Interviewer: One phenylalanine stands out on a helix of the target, a nucleotidyltransferase domain protein from an unclassified Microbacterium, and a nanobody sits against it.

The target sequence is: MLIERLAALSHLGDVQVYGSIARGDQNELSDVDLLVTPDADATLFDVAQFEIDMEALLGVPVSVMSAAALNSERDATILQEAVRL

The starting nanobody is: QVQLVESGGGLVQPGGSLRLSCAASGFTFSISAMAWFRQAPGKEREGVSWLEFEDSSATYVDSVKDRFTISRHNANNTVYLQMNMLKPEDTAIYYCAAAVGSSGRSLAFLRLYWGQGTQVTVSS

Structure prediction before any mutation:
């Protein structure tokens, strides 16, 4: 809902969580790892702004990865564990 | 670890110039782009300029176009922001950011890294 609206304002599709949060083994120091899909209109400013917005919303450190960077062989674990928000 | 250190901020009179530097160090394989953001008092952080490393194309927001120039020194992965004709409205903390990824395309990044910021104050 709100997360989807923030992503749309930044020209980002699908927002997924991966890493320790997705696996359920996070601690208080864990970053929230997000996977986003930039659309054709997205810019680096959009993705960076989304990361800032999510840190403000969630109150914890956020790290954003672009789905365009994924490699099915190298990143199979990320692809398997990622969960849509 | 990638480390980004900004420098070159300071106090300057309207119409003056400053050059900001951002030095990237650590494991910085495949930096695809570096960017400048700024945050004025009471405002949200906003993009200023970015430089794509693959083709050296530069992008600027309209408010700084023709006054600011982003450039790169390839020997040290250092990016500069030359700021000319400074106005009080340019007063902000300036942050450097780097997109690190497996390709040269900035939107195919694995992680964004941020510097700590450097203060720029434009006042008479």
């Amino acid at each position: 809902m709100l997360i989807e609206r923030l992503a749309a304002l930044s020209h980002l599709g699908d927002v997924q969580v991966y890493g320790s949060i997705a696996r359920g083994d996070q601690n208080e120091l864990s970053d929230v790892d997000l996977l986003v899909t930039p659309d054709a209109d997205a810019t680096l400013f959009d993705v960076a702004q989304f990361e800032i917005d999510m840190e403000a919303l969630l109150g914890v450190p956020v790290s954003v990865m672009s789905a365009a960077a994924l490699n099915s062989e190298r990143d199979a674990t990320i692809l398997q564990e990622a969960v849509r928000l | 670890q990638v480390q980004l250190v900004e420098s070159g901020g300071g106090l300057v009179q309207p119409g003056g110039s400053l050059r900001l530097s951002c030095a990237a160090s650590g494991f910085t394989f495949s930096i695809s782009a570096m960017a400048w953001f700024r945050q004025a008092p009471g405002k949200e952080r906003e993009g200023v300029s970015w430089l794509e490393f693959e083709d050296s194309s530069a992008t600027y927001v309209d408010s700084v176009k023709d006054r600011f120039t982003i450039s790169r020194h390839n020997a040290n992965n250092t990016v500069y922001l030359q700021m000319n004709m400074l106005k009080p409205e340019d007063t902000a903390i300036y942050y450097c950011a780097a997109a690190v990824g497996s390709s040269g395309r900035s939107l195919a990044f694995l992680r964004l890294y941020w510097g700590q910021g450097t203060q720029v104050t434009v006042s008479s």

With each chain numbered sequentially, how do they meet?

Designer: Every complex here is modelled, so structures and binding outcomes are predictions, not measurements. That phenylalanine is the target's F45, touched by the binder's framework residues F37 and V61 and by W50 in CDR2. The binder's R45 and W114 lie against the target's I52, farther along the helix. CDR3 spans that helix and the target's strand from S63 to S66.

Interviewer: The first variant is S102R+F109L, both in CDR3. S102 only grazes the target's A69 and R74. F109 packs against the target's V47, V64, M65 and S66, with a backbone-to-backbone hydrogen bond to S66. What happens?

Designer: The model finds it more likely to bind, so both changes stay. R102 forms a salt bridge with the target's D75, hydrogen bonds to the A69 backbone and lies against R74 despite their like charges. L109 keeps the backbone bond but loses the packing. The new polar contacts are a plausible cause, though this variant cannot separate the changes.

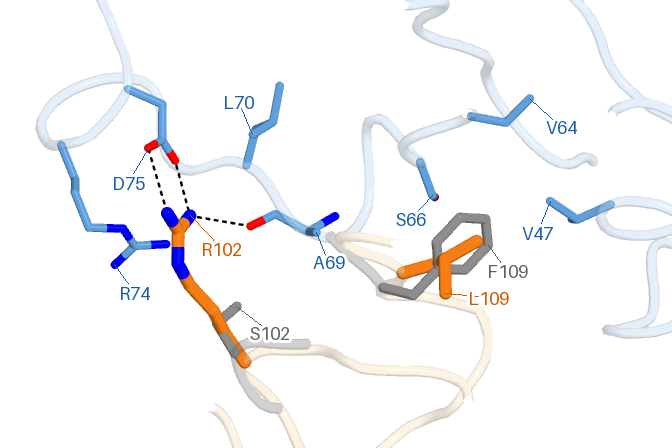
Binder changes F109L and S102R near target V47, S66, A69 and D75, with old side chains gray, new ones orange and target residues blue. Only one of the repeated predictions is pictured each time, with dashes for its possible hydrogen bonds; a bond that most other predictions lack is treated as absent in the text.

Interviewer: What about A99G+R102A+R111Q+L112N in CDR3? A99 touches the target's L44, R102 pairs with D75, R111 brushes S63 and V64, and L112 rests on A48 and E51.

Designer: It is far less likely to bind, and the model cannot place it with confidence. Giving up a salt bridge and nonpolar surface together could explain that, but no single change can be blamed.

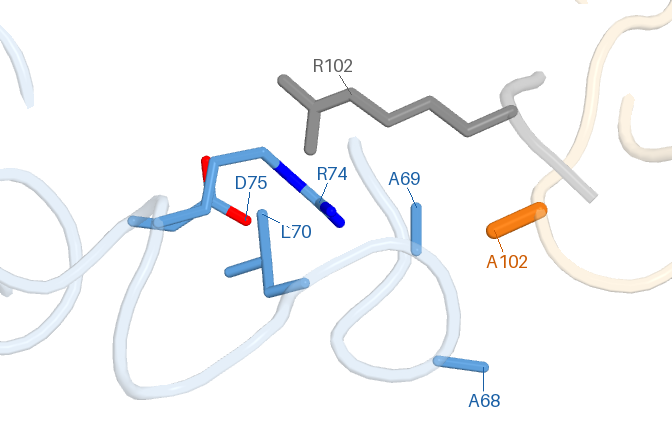
R102A near target A69, R74 and D75, laid onto the earlier design's pose.

Interviewer: Then R102L+L107I+L110I+L112Y? Besides the contacts of R102 and L112, CDR3's L107 touches the target's T43 and bonds through its backbone to S66, while L110 covers M65 and A69.

Designer: Predicted binding becomes far less likely, again with no reliable pose. Leucine cannot pair with the target's D75, and the reshaped side chains may crowd the loop. We stay with S102R+F109L.

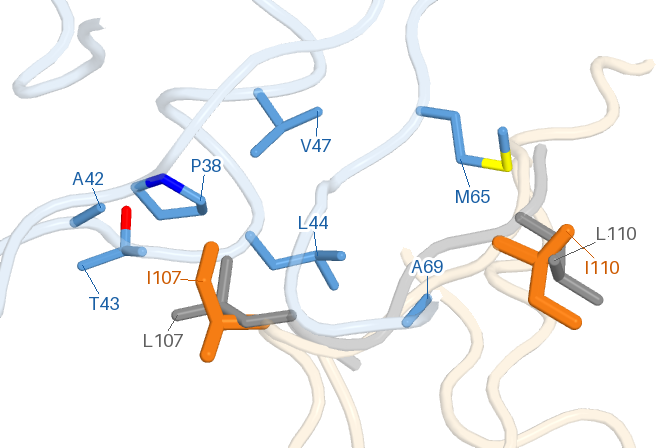
L107I and L110I near target T43, M65 and A69.

Interviewer: Take F29G+R105N+L109F+L110I. F29 in CDR1 and R105 in CDR3 have no lasting target contact. L109 bonds to the target's S66, and L110 lies on M65 and A69.

Designer: By the model, it is about as likely to bind, and nothing is kept. F109 regains its packing on the target's helix and strand, while I110 only skims V64, M65 and A69. Those effects may offset each other. G29 and N105 make no steady contact.

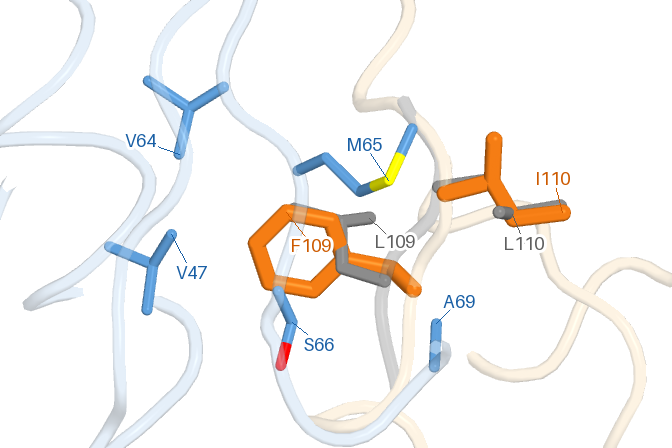
L109F and L110I near target V47, V64, M65, S66 and A69.

Interviewer: And L110R alone, replacing that leucine on the target's M65 and A69?

Designer: This one is more likely to bind, by the model, and becomes the best design so far. R110 still packs on the target's M65, adds R74, hydrogen bonds to the A69 backbone and forms a salt bridge with D75. The binder's R102 gives up its contacts with A69 and R74, while L109 gains L44 and V47. Arginine probably suits the spot because its long stem preserves packing while its charged tip reaches polar partners.

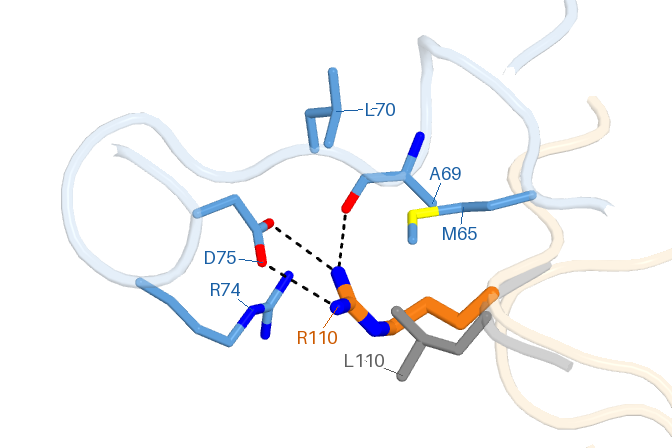
L110R near target M65, A69, R74 and D75.

Interviewer: What does E54R do? E54, in CDR2, has no steady contact with the target.

Designer: The predicted chance of binding holds level, so it is not adopted. R54 finds no partner either, which probably explains why reversing the charge matters so little.

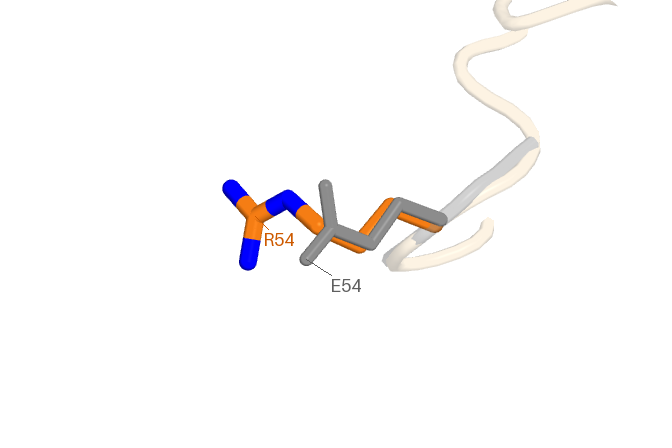
E54R, with no target residue close enough to be drawn.

Interviewer: How about L107P? In the best design so far, L107 nestles against the target's P38, A42 and T43.

Designer: The model rates it far less likely to bind and finds no dependable pose. Proline has less reach, restricts the backbone and lacks an amide hydrogen, so it may disrupt both the packing and the shape of CDR3.

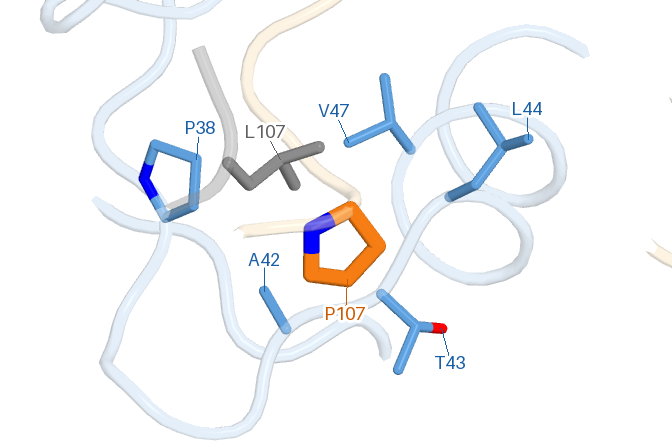
L107P near target P38, A42 and T43, laid onto the earlier design's pose.

Interviewer: And F53L+S56G, at two CDR2 positions that make no steady target contact?

Designer: Binding is about as likely as before in the model, so neither is retained. The replacements also stay clear of the target.

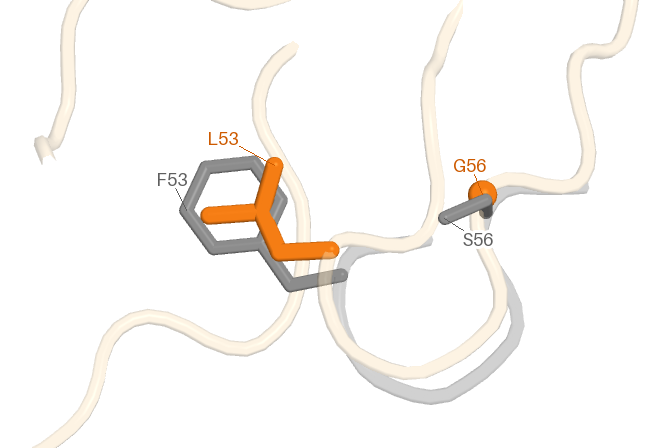
F53L and S56G, with no target residue close enough to be drawn.

Interviewer: Consider L109Y. L109 now touches the target's L44 and V47, and its backbone makes two hydrogen bonds with S66.

Designer: That variant is far less likely to bind, by the model. Y109 still touches the target's L44 and V47 and keeps the backbone-to-backbone bond, though the other bond goes. The contacts hardly explain so large a drop. One possibility is that the hydroxyl fits poorly in these tight, nonpolar surroundings.

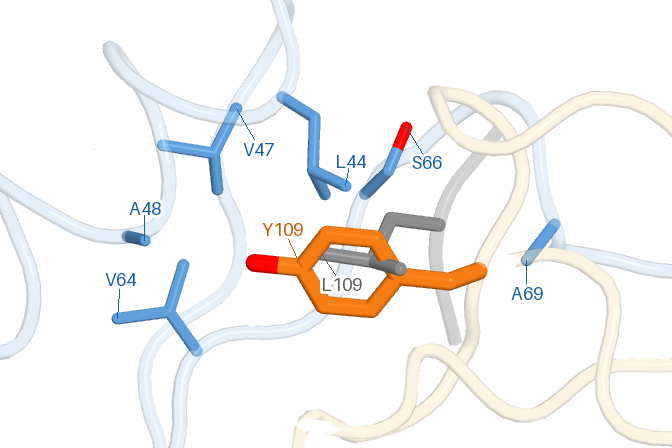
L109Y near target L44, V47, V64 and S66.

Interviewer: What about F53L by itself, where the phenylalanine has no lasting hold on the target?

Designer: The model sees essentially the same likelihood of binding, and F53 stays. L53 makes no steady contact either, so the position appears to lie outside the interface.

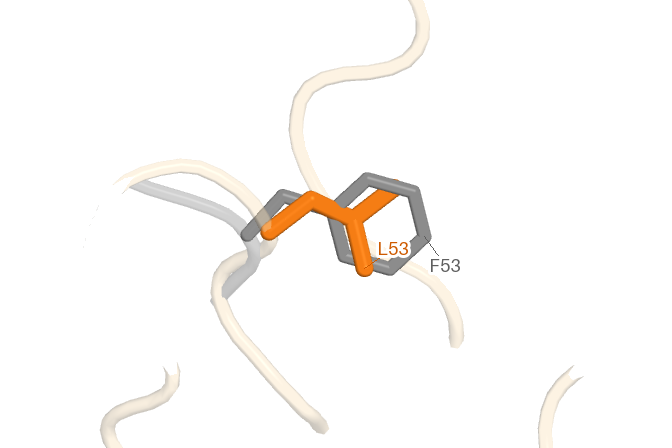
F53L, with no target residue close enough to be drawn.

Interviewer: Then L109Y+R110S? L109 holds the target's L44, V47 and S66, and R110 engages M65, A69, R74 and D75.

Designer: Binding is predicted to be far less likely. Y109 keeps its packing but loses both bonds to the target's S66, and S110 retains only M65. Serine is too short and uncharged to replace the salt bridge, but tyrosine alone already causes a large drop, so serine's share is unclear.

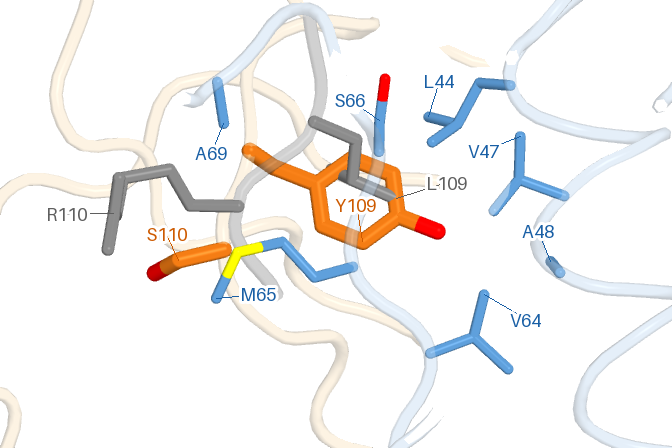
L109Y and R110S near target L44, V47, M65, S66 and A69.

Interviewer: Take W50Y+S103L+A108V+L112M. W50 covers the target's T43, L44 and F45. In CDR3, S103 grazes L44, A108 touches A68 and A69, and L112 meets L44, V47 and A48.

Designer: The model makes it less likely to bind, so it is set aside. Y50 loses the target's T43, L103 packs on L44, and V108 keeps alanine's partners. M112 trades V47 and A48 for E51, and the binder's L109 loses L44. Poorer packing along the helix may be responsible, but no change is isolated.

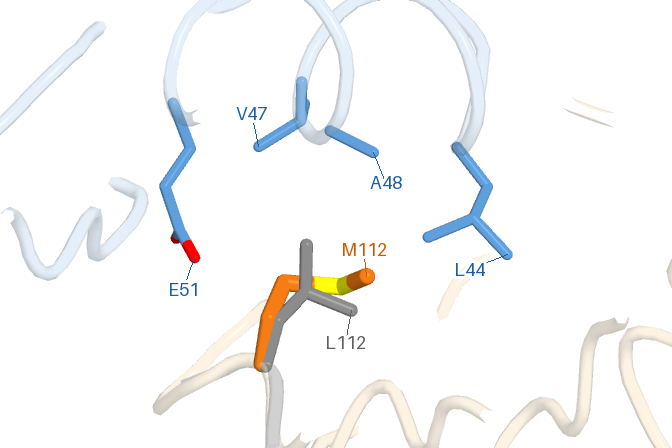
L112M near target L44, V47, A48 and E51.

Interviewer: And L109F alone, replacing the leucine against the target's L44, V47 and S66?

Designer: It comes out about equally likely to bind in the model, so leucine remains. F109 packs on the target's V47, V64, M65 and S66 and keeps the backbone-to-backbone bond. Since a ring is tolerated, tyrosine's trouble probably lies in its hydroxyl. This also suggests that S102R drove the first variant's gain, although the background now differs.

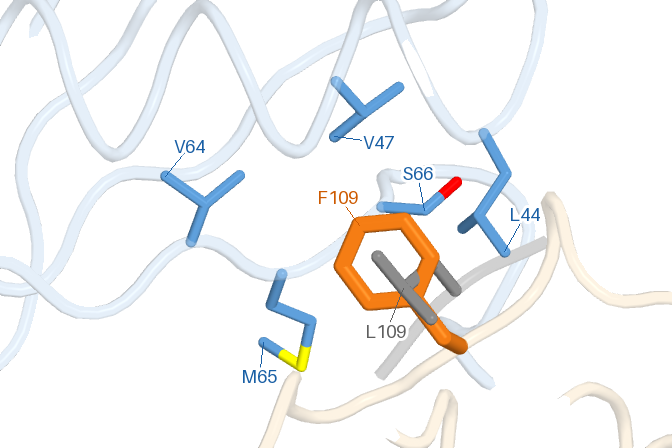
L109F near target V47, V64, M65 and S66.

Interviewer: What of S103V+L107T+A108I+R110Q? S103 brushes the target's L44, L107 rests on P38, A42 and T43, A108 meets A68 and A69, and R110 reaches from M65 to D75.

Designer: Its predicted likelihood of binding falls steeply. V103 and T107 have no steady contact, I108 just grazes the target's A69, and Q110 skims V64, M65 and A69 without a salt bridge. CDR3 seems to lose its hold at several points together.

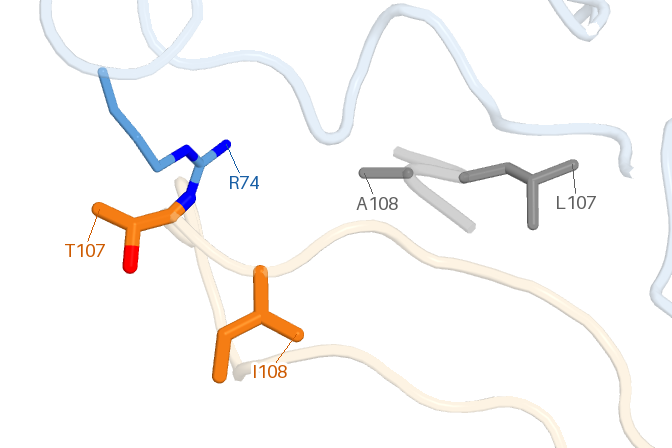
L107T and A108I with target R74, the old binder laid onto the new pose.

Interviewer: How does L107K fare, at the leucine on the target's P38, A42 and T43?

Designer: It is less likely to bind, by the model, and is dropped. K107 makes only glancing contact with the target's P38, S66, A68 and A69, and the binder's L109 loses one bond to S66. This uncharged patch probably suits leucine's branched, nonpolar end better than a charged tip.

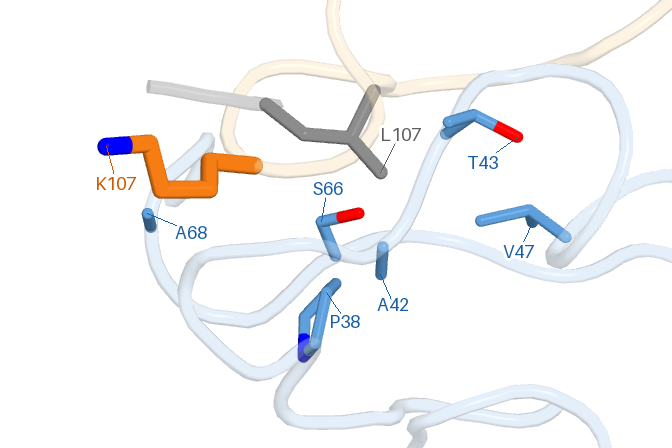
L107K near target P38, A42, T43, S66 and A68.

Interviewer: And S30R+W50Y+G104R+R105N? W50 lies on the target's T43, L44 and F45, while S30 in CDR1 and G104 and R105 in CDR3 have no steady contact.

Designer: The model judges it more likely to bind, and all the changes are kept. Y50 holds the target's L44 and F45 but loses T43, and the other new residues make no steady contact. The binder's S106 gains L44 and L107 regains its backbone bond to S66, while some packing elsewhere in CDR3 goes. These contacts do not clearly explain the gain. The loop may settle differently, but no one change earns the credit.

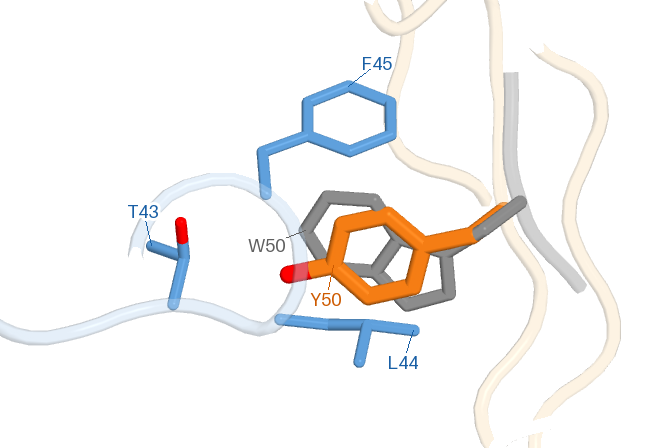
W50Y near target T43, L44 and F45.

Interviewer: Which design is best overall?

Designer: That last variant, carrying S30R+W50Y+S102R+G104R+R105N+F109L+L110R. The model gives it a confident interface and finds it far more likely to bind than the starting nanobody.

Its sequence is: QVQLVESGGGLVQPGGSLRLSCAASGFTFRISAMAWFRQAPGKEREGVSYLEFEDSSATYVDSVKDRFTISRHNANNTVYLQMNMLKPEDTAIYYCAAAVGRSRNSLALRRLYWGQGTQVTVSS

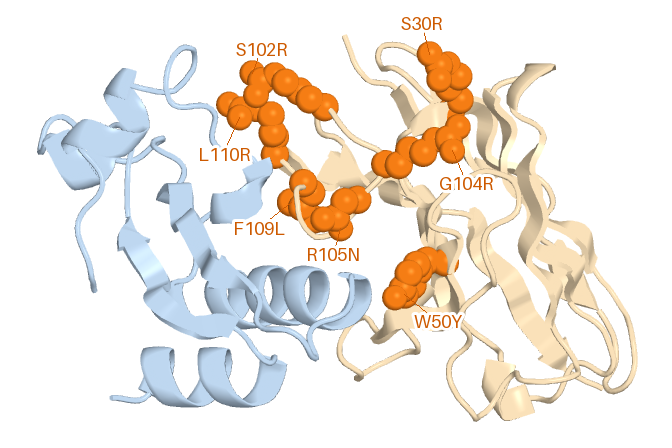
The whole final complex, with the target pale blue, the binder pale orange and side chains that differ from the start as orange spheres.

Interviewer: So what does this target want from a binder?

Designer: The predictions favor nonpolar cover over the target's L44, F45, V47, A48 and I52. The binder's F37, L112, W114 and an aromatic residue at 50 supply much of it, though their individual worth is not isolated. In CDR3, they favor leucine at 107 against the target's A42 and T43, and leucine or phenylalanine at 109, its backbone paired with the target's S66. They also favor arginines at binder positions 102 and 110 reaching the target's D75, with the clearest evidence at 110.

They disfavor proline or lysine at binder position 107 and tyrosine at 109, and every variant that removes either of those arginines fares far worse, always alongside other changes. The changes at binder positions 53, 54 and 56 make little predicted difference.